User: The target is a ferritin-like domain-containing protein from Acetobacteraceae, possibly just one domain of it. The site is a mostly helical surface, and the binder is a 63-residue minibinder.

Target sequence: MDEITKLMVEQLRDAYSAEKQALRAMPRMMKKASAQSVKDALQMHVEQTEGQVERLEKALEMLGGRPGRKVCEGMRGIIEEAQGELEEHDKGPLMDALIIAGQQRVEHYEIASYGTMVAMAKACGQKELANLLAETLAEEKQTDEKLSQLAEREVNPAALESAQQTEPANDKRGGRRSTAA

Starting binder: MSDDDDTDAEFDRLLDEFRRRARERGIEEAAAISEAEFVRLAARPGGYPETPAEFDRFLDALQ

The two are predicted to dock like this:
């Protein structure tokens, strides 16, 4: 196995860990979500991610490798940070916005990873491998676009409206009023 | 933060608890559930079971 193939196997093992972590995180985010549209988007993406794990298994087999037990520390950090932010908020539109933000960071990490692997597979003349991984890359880009549209059309407007309704209460606590004149 | 408090450790605890409760009920398919199958099962009702009642509902759905 040449050095580039070994590098590809390690990149695929890293992605395998990342996908498994992302897959485990989605039902936790679904439970914290309020908007049905956010829950539905995450549920659909669970099925896609399971298929993506299977494609990685096939990709590893094509190179004579197997999934490892290595943990993708990049994805672990992204997920831990996202979960920590959710712990600081109540269910509602603001939490929905944070769920989308965290999920989009997951998607962009994967877009970078698959983009790198597709380009490397092409450079190696591994056209079947490149095409297989490009299927996942396309799915991750589509999910990211769907999440952006959901945020823009529904979730962020609701979060902004919720935050504005909260701000008037601050005036009652912090205001000093000597406007009798 | 310790490794015992991370999201992977919590997932493992929930899966182990699900398998344990499945064994107590004699639901052999659920006792042998894979991680992937557990995630898929949890995606449909909108999250992982965390309370005894939630575990019961998940196991009831498999009968």
């Amino acid at each position: 196995m040449d050095e580039i193939t070994k590098l590809m196997v390690e990149q695929l093992r890293d992605a395998y860990s990342a996908e498994k972590q992302a897959l485990r995180a989605m039902p936790r985010m679904m439970k914290k979500a309020s908007a049905q549209s956010v829950k539905d988007a995450l549920q659909m993406h669970v099925e896609q991610t399971e298929g993506q794990v299977e494609r990685l298994e096939k990709a590893l087999e094509m190179l004579g490798g197997r999934p490892g037990r290595k943990v993708c520390e990049g994805m672990r950090g992204i997920i831990e940070e996202a979960q920590g932010e959710l712990e600081e908020h109540d269910k509602g539109p603001l939490m929905d916005a944070l769920i989308i933000a965290g999920q989009q960071r997951v998607e962009h990490y994967e877009i970078a990873s698959y983009g790198t692997m597709v380009a490397m597979a092409k450079a190696c003349g591994q056209k079947e491998l490149a095409n297989l991984l490009a299927e996942t890359l396309a799915e991750e880009k589509q999910t990211d676009e769907k999440l952006s549209q959901l945020a823009e059309r529904e979730v962020n407007p609701a979060a902004l409206e919720s935050a504005q309704q909260t701000e008037p209460a601050n005036d009652k606590r912090g205001g000093r009023r000597s406007t009798a004149a | 933060m310790s490794d015992d408090d991370d999201t992977d450790a919590e997932f493992d605890r929930l899966l182990d608890e699900f398998r344990r409760r499945a064994r107590e009920r004699g639901i052999e398919e659920a006792a042998a559930i894979s991680e992937a199958e557990f995630v898929r099962l949890a995606a449909r009702p909108g999250g992982y079971p965390e309370t005894p009642a939630e575990f019961d509902r998940f196991l009831d759905a498999l009968q």

How do they meet?

Reply: All structures and outcomes here are computed, so each verdict reflects a prediction and not an experiment. The binder's third helix lays V39, A42 and A43 across target L23, R24, P27, M30 and V46, with Y48 alongside in the following loop. Acidic binder residues pair with target R24 and K31, while binder R40 and R44 pair with target E50 and E47.

User: The first design is T7->D + R20->E + Y48->L. Binder T7 rests against target Q83, and R20 has no stable contact. Y48 lies against target R24, P27 and R28, hydrogen-bonds to the R24 backbone, and bonds through its own backbone to target K31. What happens?

Reply: Predicted binding is greatly reduced, and the binder cannot be placed reliably. Losing the well-connected tyrosine is a plausible cause, but this design cannot separate the three replacements.

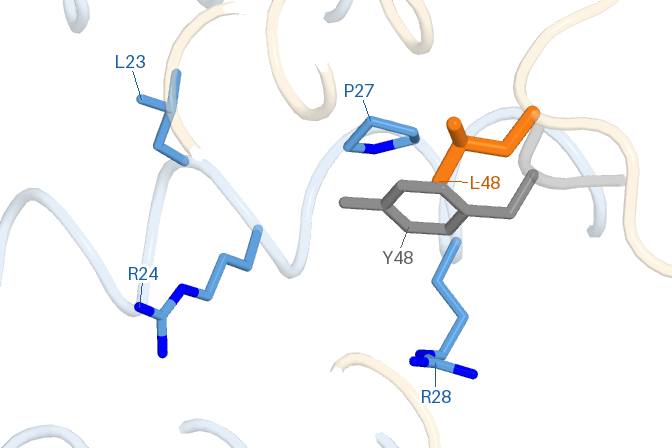
Y48->L is overlaid on the earlier pose near target L23, R24, P27 and R28, with the old side chain gray, the new one orange and target residues blue. Dashes in these pictures mark polar contacts in a single prediction; the description keeps to bonds found in a majority of the models.

User: What about G47->E? This binder loop glycine only grazes target P27 and K31.

Reply: It comes out far behind the starting design in the prediction, with no dependable binding position. Although glutamate could in principle pair with lysine, the loop may need glycine's small size or unusual backbone angles.

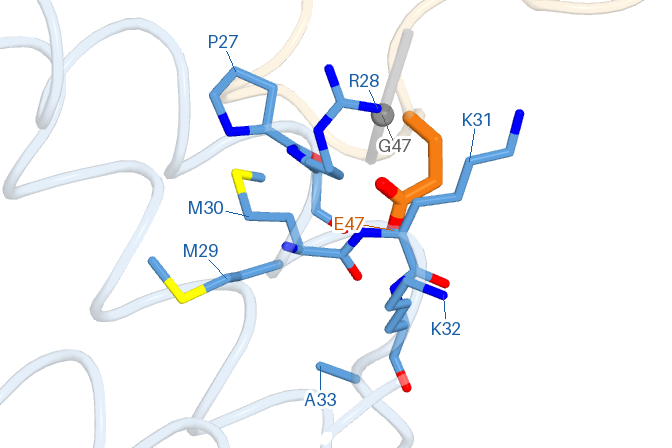
G47->E is overlaid on the earlier pose beside target residues P27 through A33.

User: And G47->R, putting the opposite charge beside target P27 and K31?

Reply: This too is predicted to be strongly deleterious, leaving the complex uncertain. Since both charges fare badly, crowding or loop geometry is a likelier explanation than charge alone.

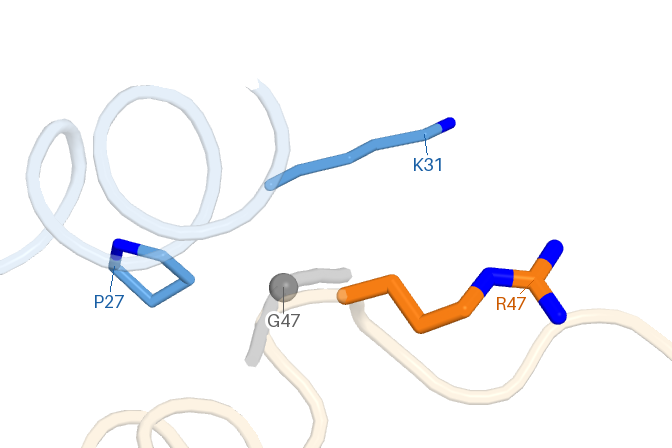
G47->R is shown with target P27 and K31.

User: Y48->E replaces the binder ring lying across target R24, P27 and R28. How does it fare?

Reply: Predicted binding is sharply reduced, and no clear arrangement emerges. A negative charge near two arginines apparently cannot substitute for the ring's broad surface and hydrogen-bonding hydroxyl.

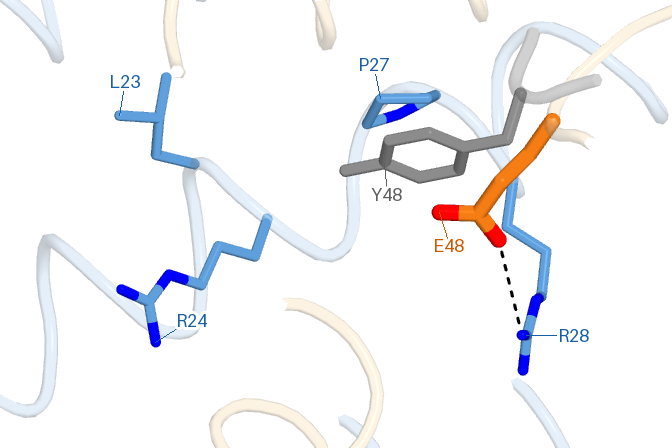
Y48->E is shown with target L23, R24, P27 and R28.

User: What does Y48->L do alone, at that same patch?

Reply: It falls far behind in the prediction, again without a reliable placement. This replacement is therefore enough to produce a loss like the first design's. Leucine is hydrophobic but shorter, not flat, and lacks a hydroxyl, suggesting that hydrophobicity is insufficient here. The starting sequence remains the working design.

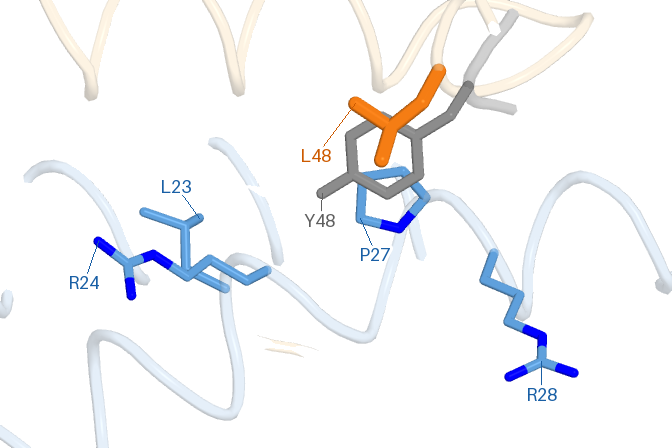
Y48->L is shown with target L23, R24, P27 and R28.

User: Next is D4->Y, in the binder's N-terminal loop, where aspartate has no lasting target contact.

Reply: It is predicted to be beneficial and becomes the working design. Y4 shows no consistent contact either, but the binder shifts, and its D6 no longer sits near target E80. Relief of that like-charge repulsion may contribute.

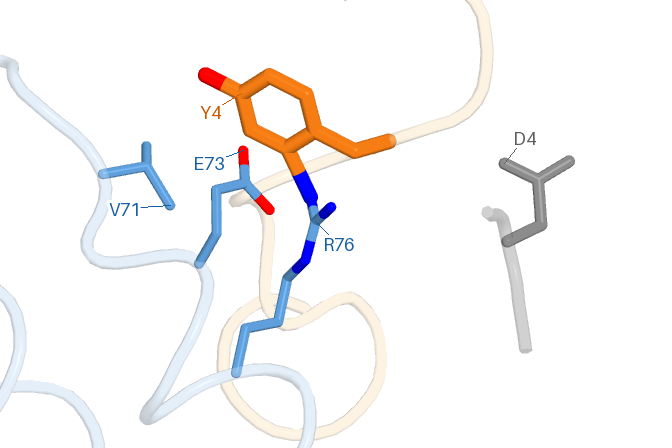
D4->Y is shown near target V71, E73 and R76, with the old binder overlaid on the new pose.

User: With Y4 carried forward, what about G47->F? The glycine now brushes target P27, M30 and K31.

Reply: Predicted binding drops steeply, and the binder has no settled position. An aromatic side chain fares as poorly as the charged ones, strengthening the inference that this loop needs glycine.

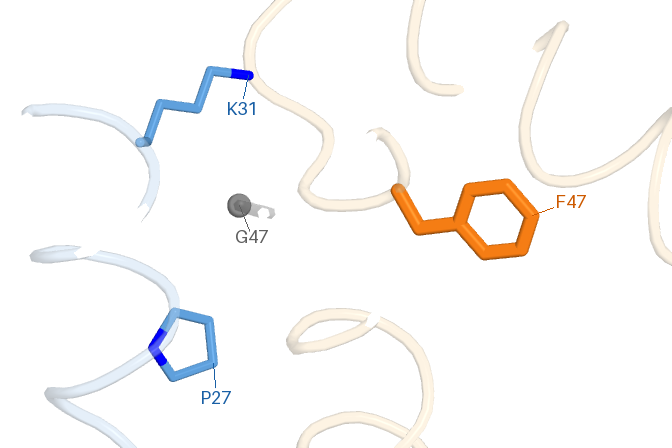
G47->F is overlaid on the earlier pose beside target P27 and K31.

User: E29->G changes a residue in the binder's second helix that makes no regular contact with the target. What follows?

Reply: The replacement is predicted to be neutral. Glycine makes no steady contact either, so the position probably matters little to the interface. The working design keeps E29.

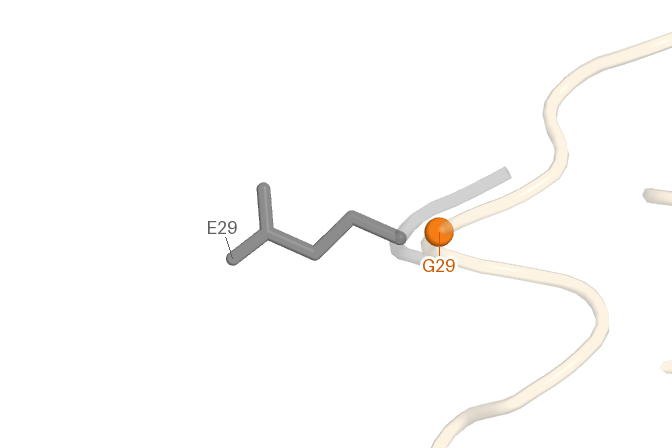
E29->G is shown with no target residue close enough to draw.

User: How about binder E50->A? This loop glutamate leans against target K31 in the working design.

Reply: It is predicted to be highly deleterious, with no trustworthy bound arrangement. Alanine removes both reach and negative charge beside the lysine, either of which may help hold this loop against the target.

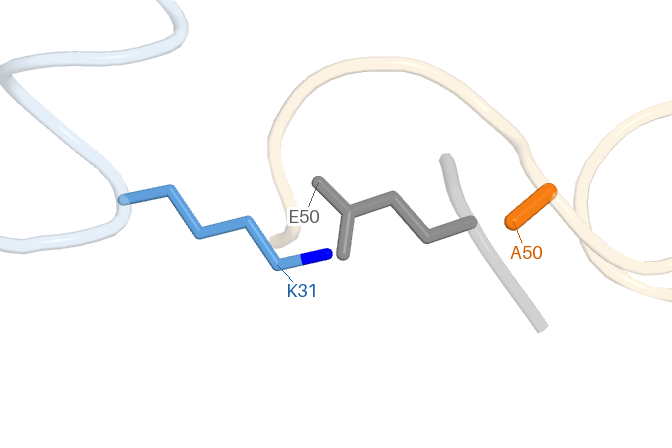
Binder E50->A is shown with target K31.

User: A42->Y is in the binder's third helix, where alanine sits against target P27. What is the result?

Reply: The design comes out far behind in the prediction and cannot be positioned with confidence. Alanine probably lets the helix approach the proline closely, leaving too little room for a ring.

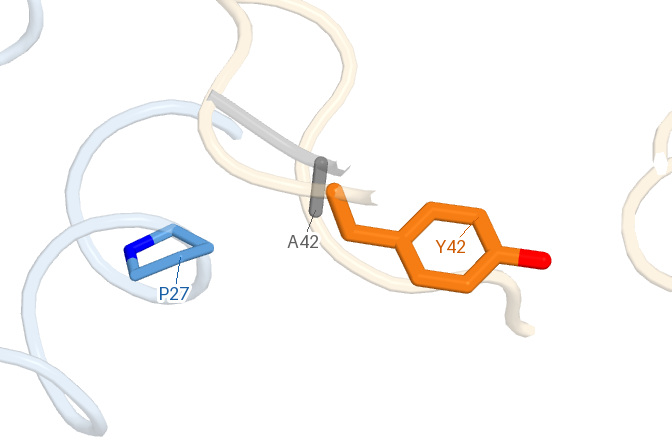
A42->Y is shown with target P27.

User: What does Y48->E do in the working design containing Y4? Here binder Y48 contacts target P27 and R28 and retains its hydrogen bonds to R24 and K31.

Reply: Predicted binding is again greatly reduced, with no well-defined complex. The dependence on Y48 seems to persist despite the altered N-terminus.

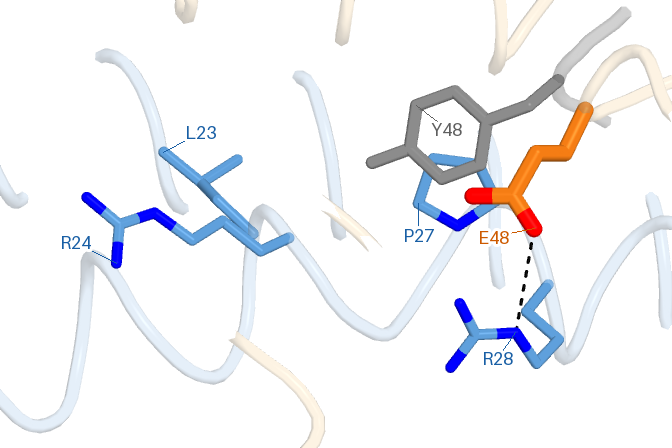
Y48->E is shown beside target L23, R24, P27 and R28.

User: Next is P45->L, at the end of the binder's third helix. The proline has no persistent target contact.

Reply: Predicted binding is improved, so L45 joins Y4 in the working design. Leucine gains no stable contact, so the contacts do not explain the result. An effect on the helix end or the adjoining loop is possible.

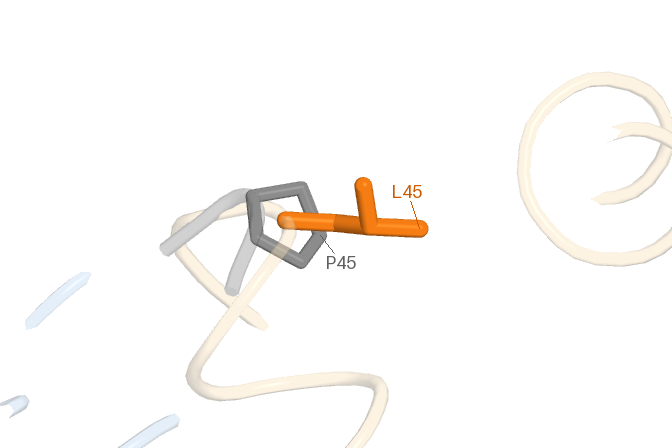
P45->L is shown with no target residue near enough to draw.

User: Consider T7->S + R40->N + E50->Y. Binder T7 now lightly touches target R28, binder R40 lies against target E50 and forms a salt bridge with it, and the binder's own E50 contacts target K31.

Reply: Together they are predicted to be strongly deleterious, and the binding position becomes unclear. Asparagine cannot preserve the salt bridge, and tyrosine removes the acid beside target K31. Either could matter, but no replacement is isolated here.

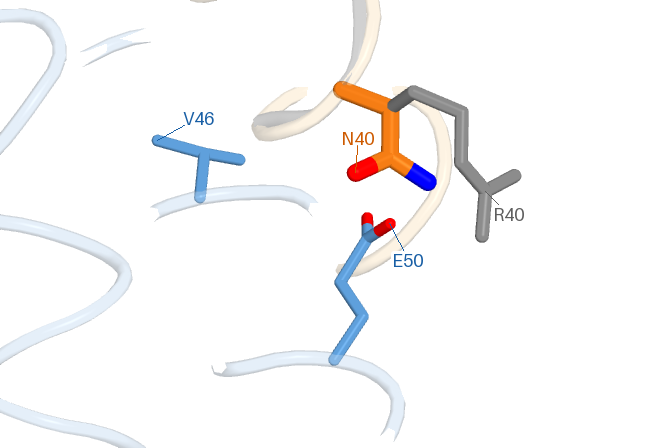
R40->N is overlaid on the earlier pose near target V46 and E50.

User: And D6->R + G47->D + E50->Y? In this comparison, binder D6 appears near target E80 again, G47 skims target P27 and K31, and binder E50 rests on that same lysine.

Reply: This design trails far behind in the prediction, without a credible placement. Arginine might suit target E80, but the other replacements alter positions that already look sensitive. Their separate effects are unknown, and the working design stays unchanged.

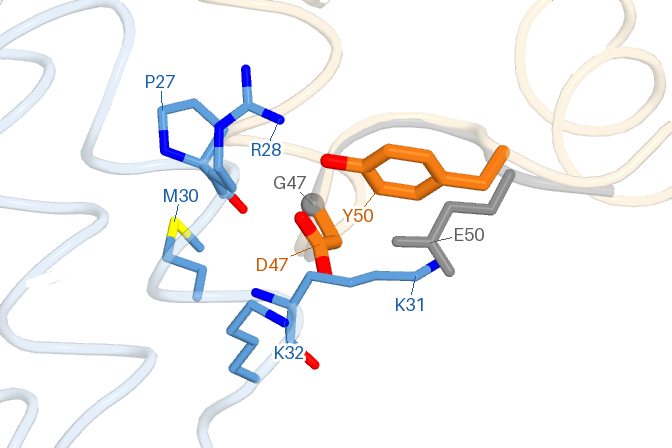
G47->D + E50->Y is overlaid on the earlier pose with target P27, R28, M30, K31 and K32.

User: What about Y4->L + I27->L + E28->P? Binder Y4 now lies against target R76. Neither I27, in a binder loop, nor E28, in its second helix, has a steady target contact.

Reply: The combination comes out ahead in the prediction and becomes the working design. None of the new residues contacts the target consistently. Elsewhere, binder D8 gains packing against target R24 and a salt bridge with R28, while binder R40 loses its packing against target E50 but keeps the salt bridge. The benefit may be indirect and cannot be assigned to one replacement.

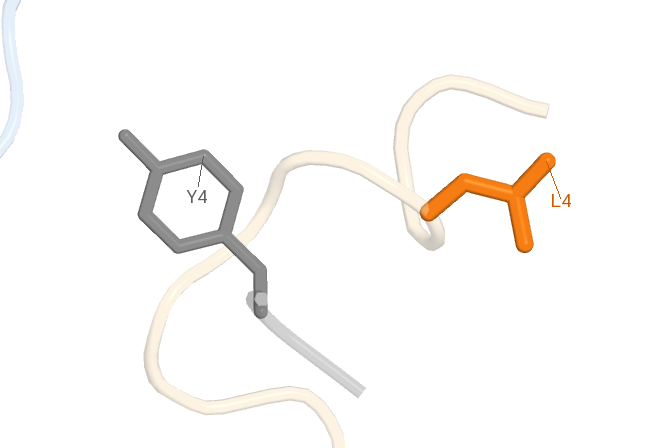
Y4->L is shown with the old binder overlaid on the new pose and no target residue close enough to draw.

User: Which design is best overall?

Reply: That last one, whose predicted binding is greatly improved over the start. Its net replacements are D4->L + I27->L + E28->P + P45->L.

Final binder: MSDLDDTDAEFDRLLDEFRRRARERGLPEAAAISEAEFVRLAARLGGYPETPAEFDRFLDALQ

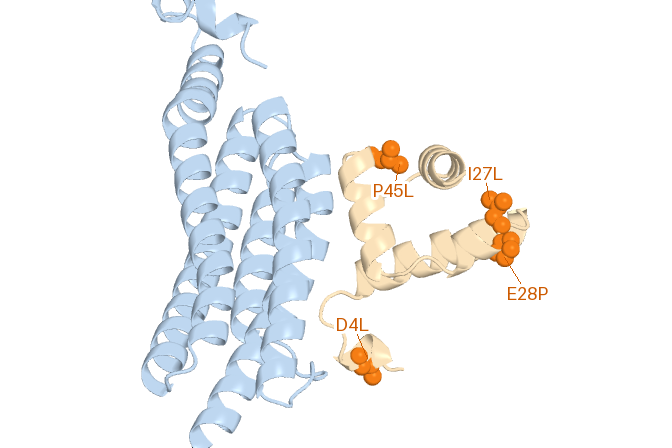
The final complex shows the target in pale blue and the binder in pale orange, with side chains that differ from the start as orange spheres.

User: What does this target want from a binder?

Reply: The predictions favor a close-fitting core around target R24 and P27. Binder Y48 supplies an aromatic ring and hydrogen bonds, V39 and F11 add hydrophobic surface, and small A42 and A43 fit against target P27 and V46, respectively. In the binder loop, G46 forms a backbone hydrogen bond with target K31, and glycine is favored at position 47.

Complementary charges surround this core. Binder D8, E35 and E54 pair with target R28, R24 and K31, respectively, and binder R40 pairs with target E50, though none of these pairs is tested alone. Keeping the binder's own E50 is also favored.

The predictions argue against adding a charged or bulky side chain at binder G47, putting a ring at A42, exchanging Y48 for leucine or glutamate, or trimming binder E50 to alanine. They favor preserving the core and exploring outside it, where all the predicted gains arise.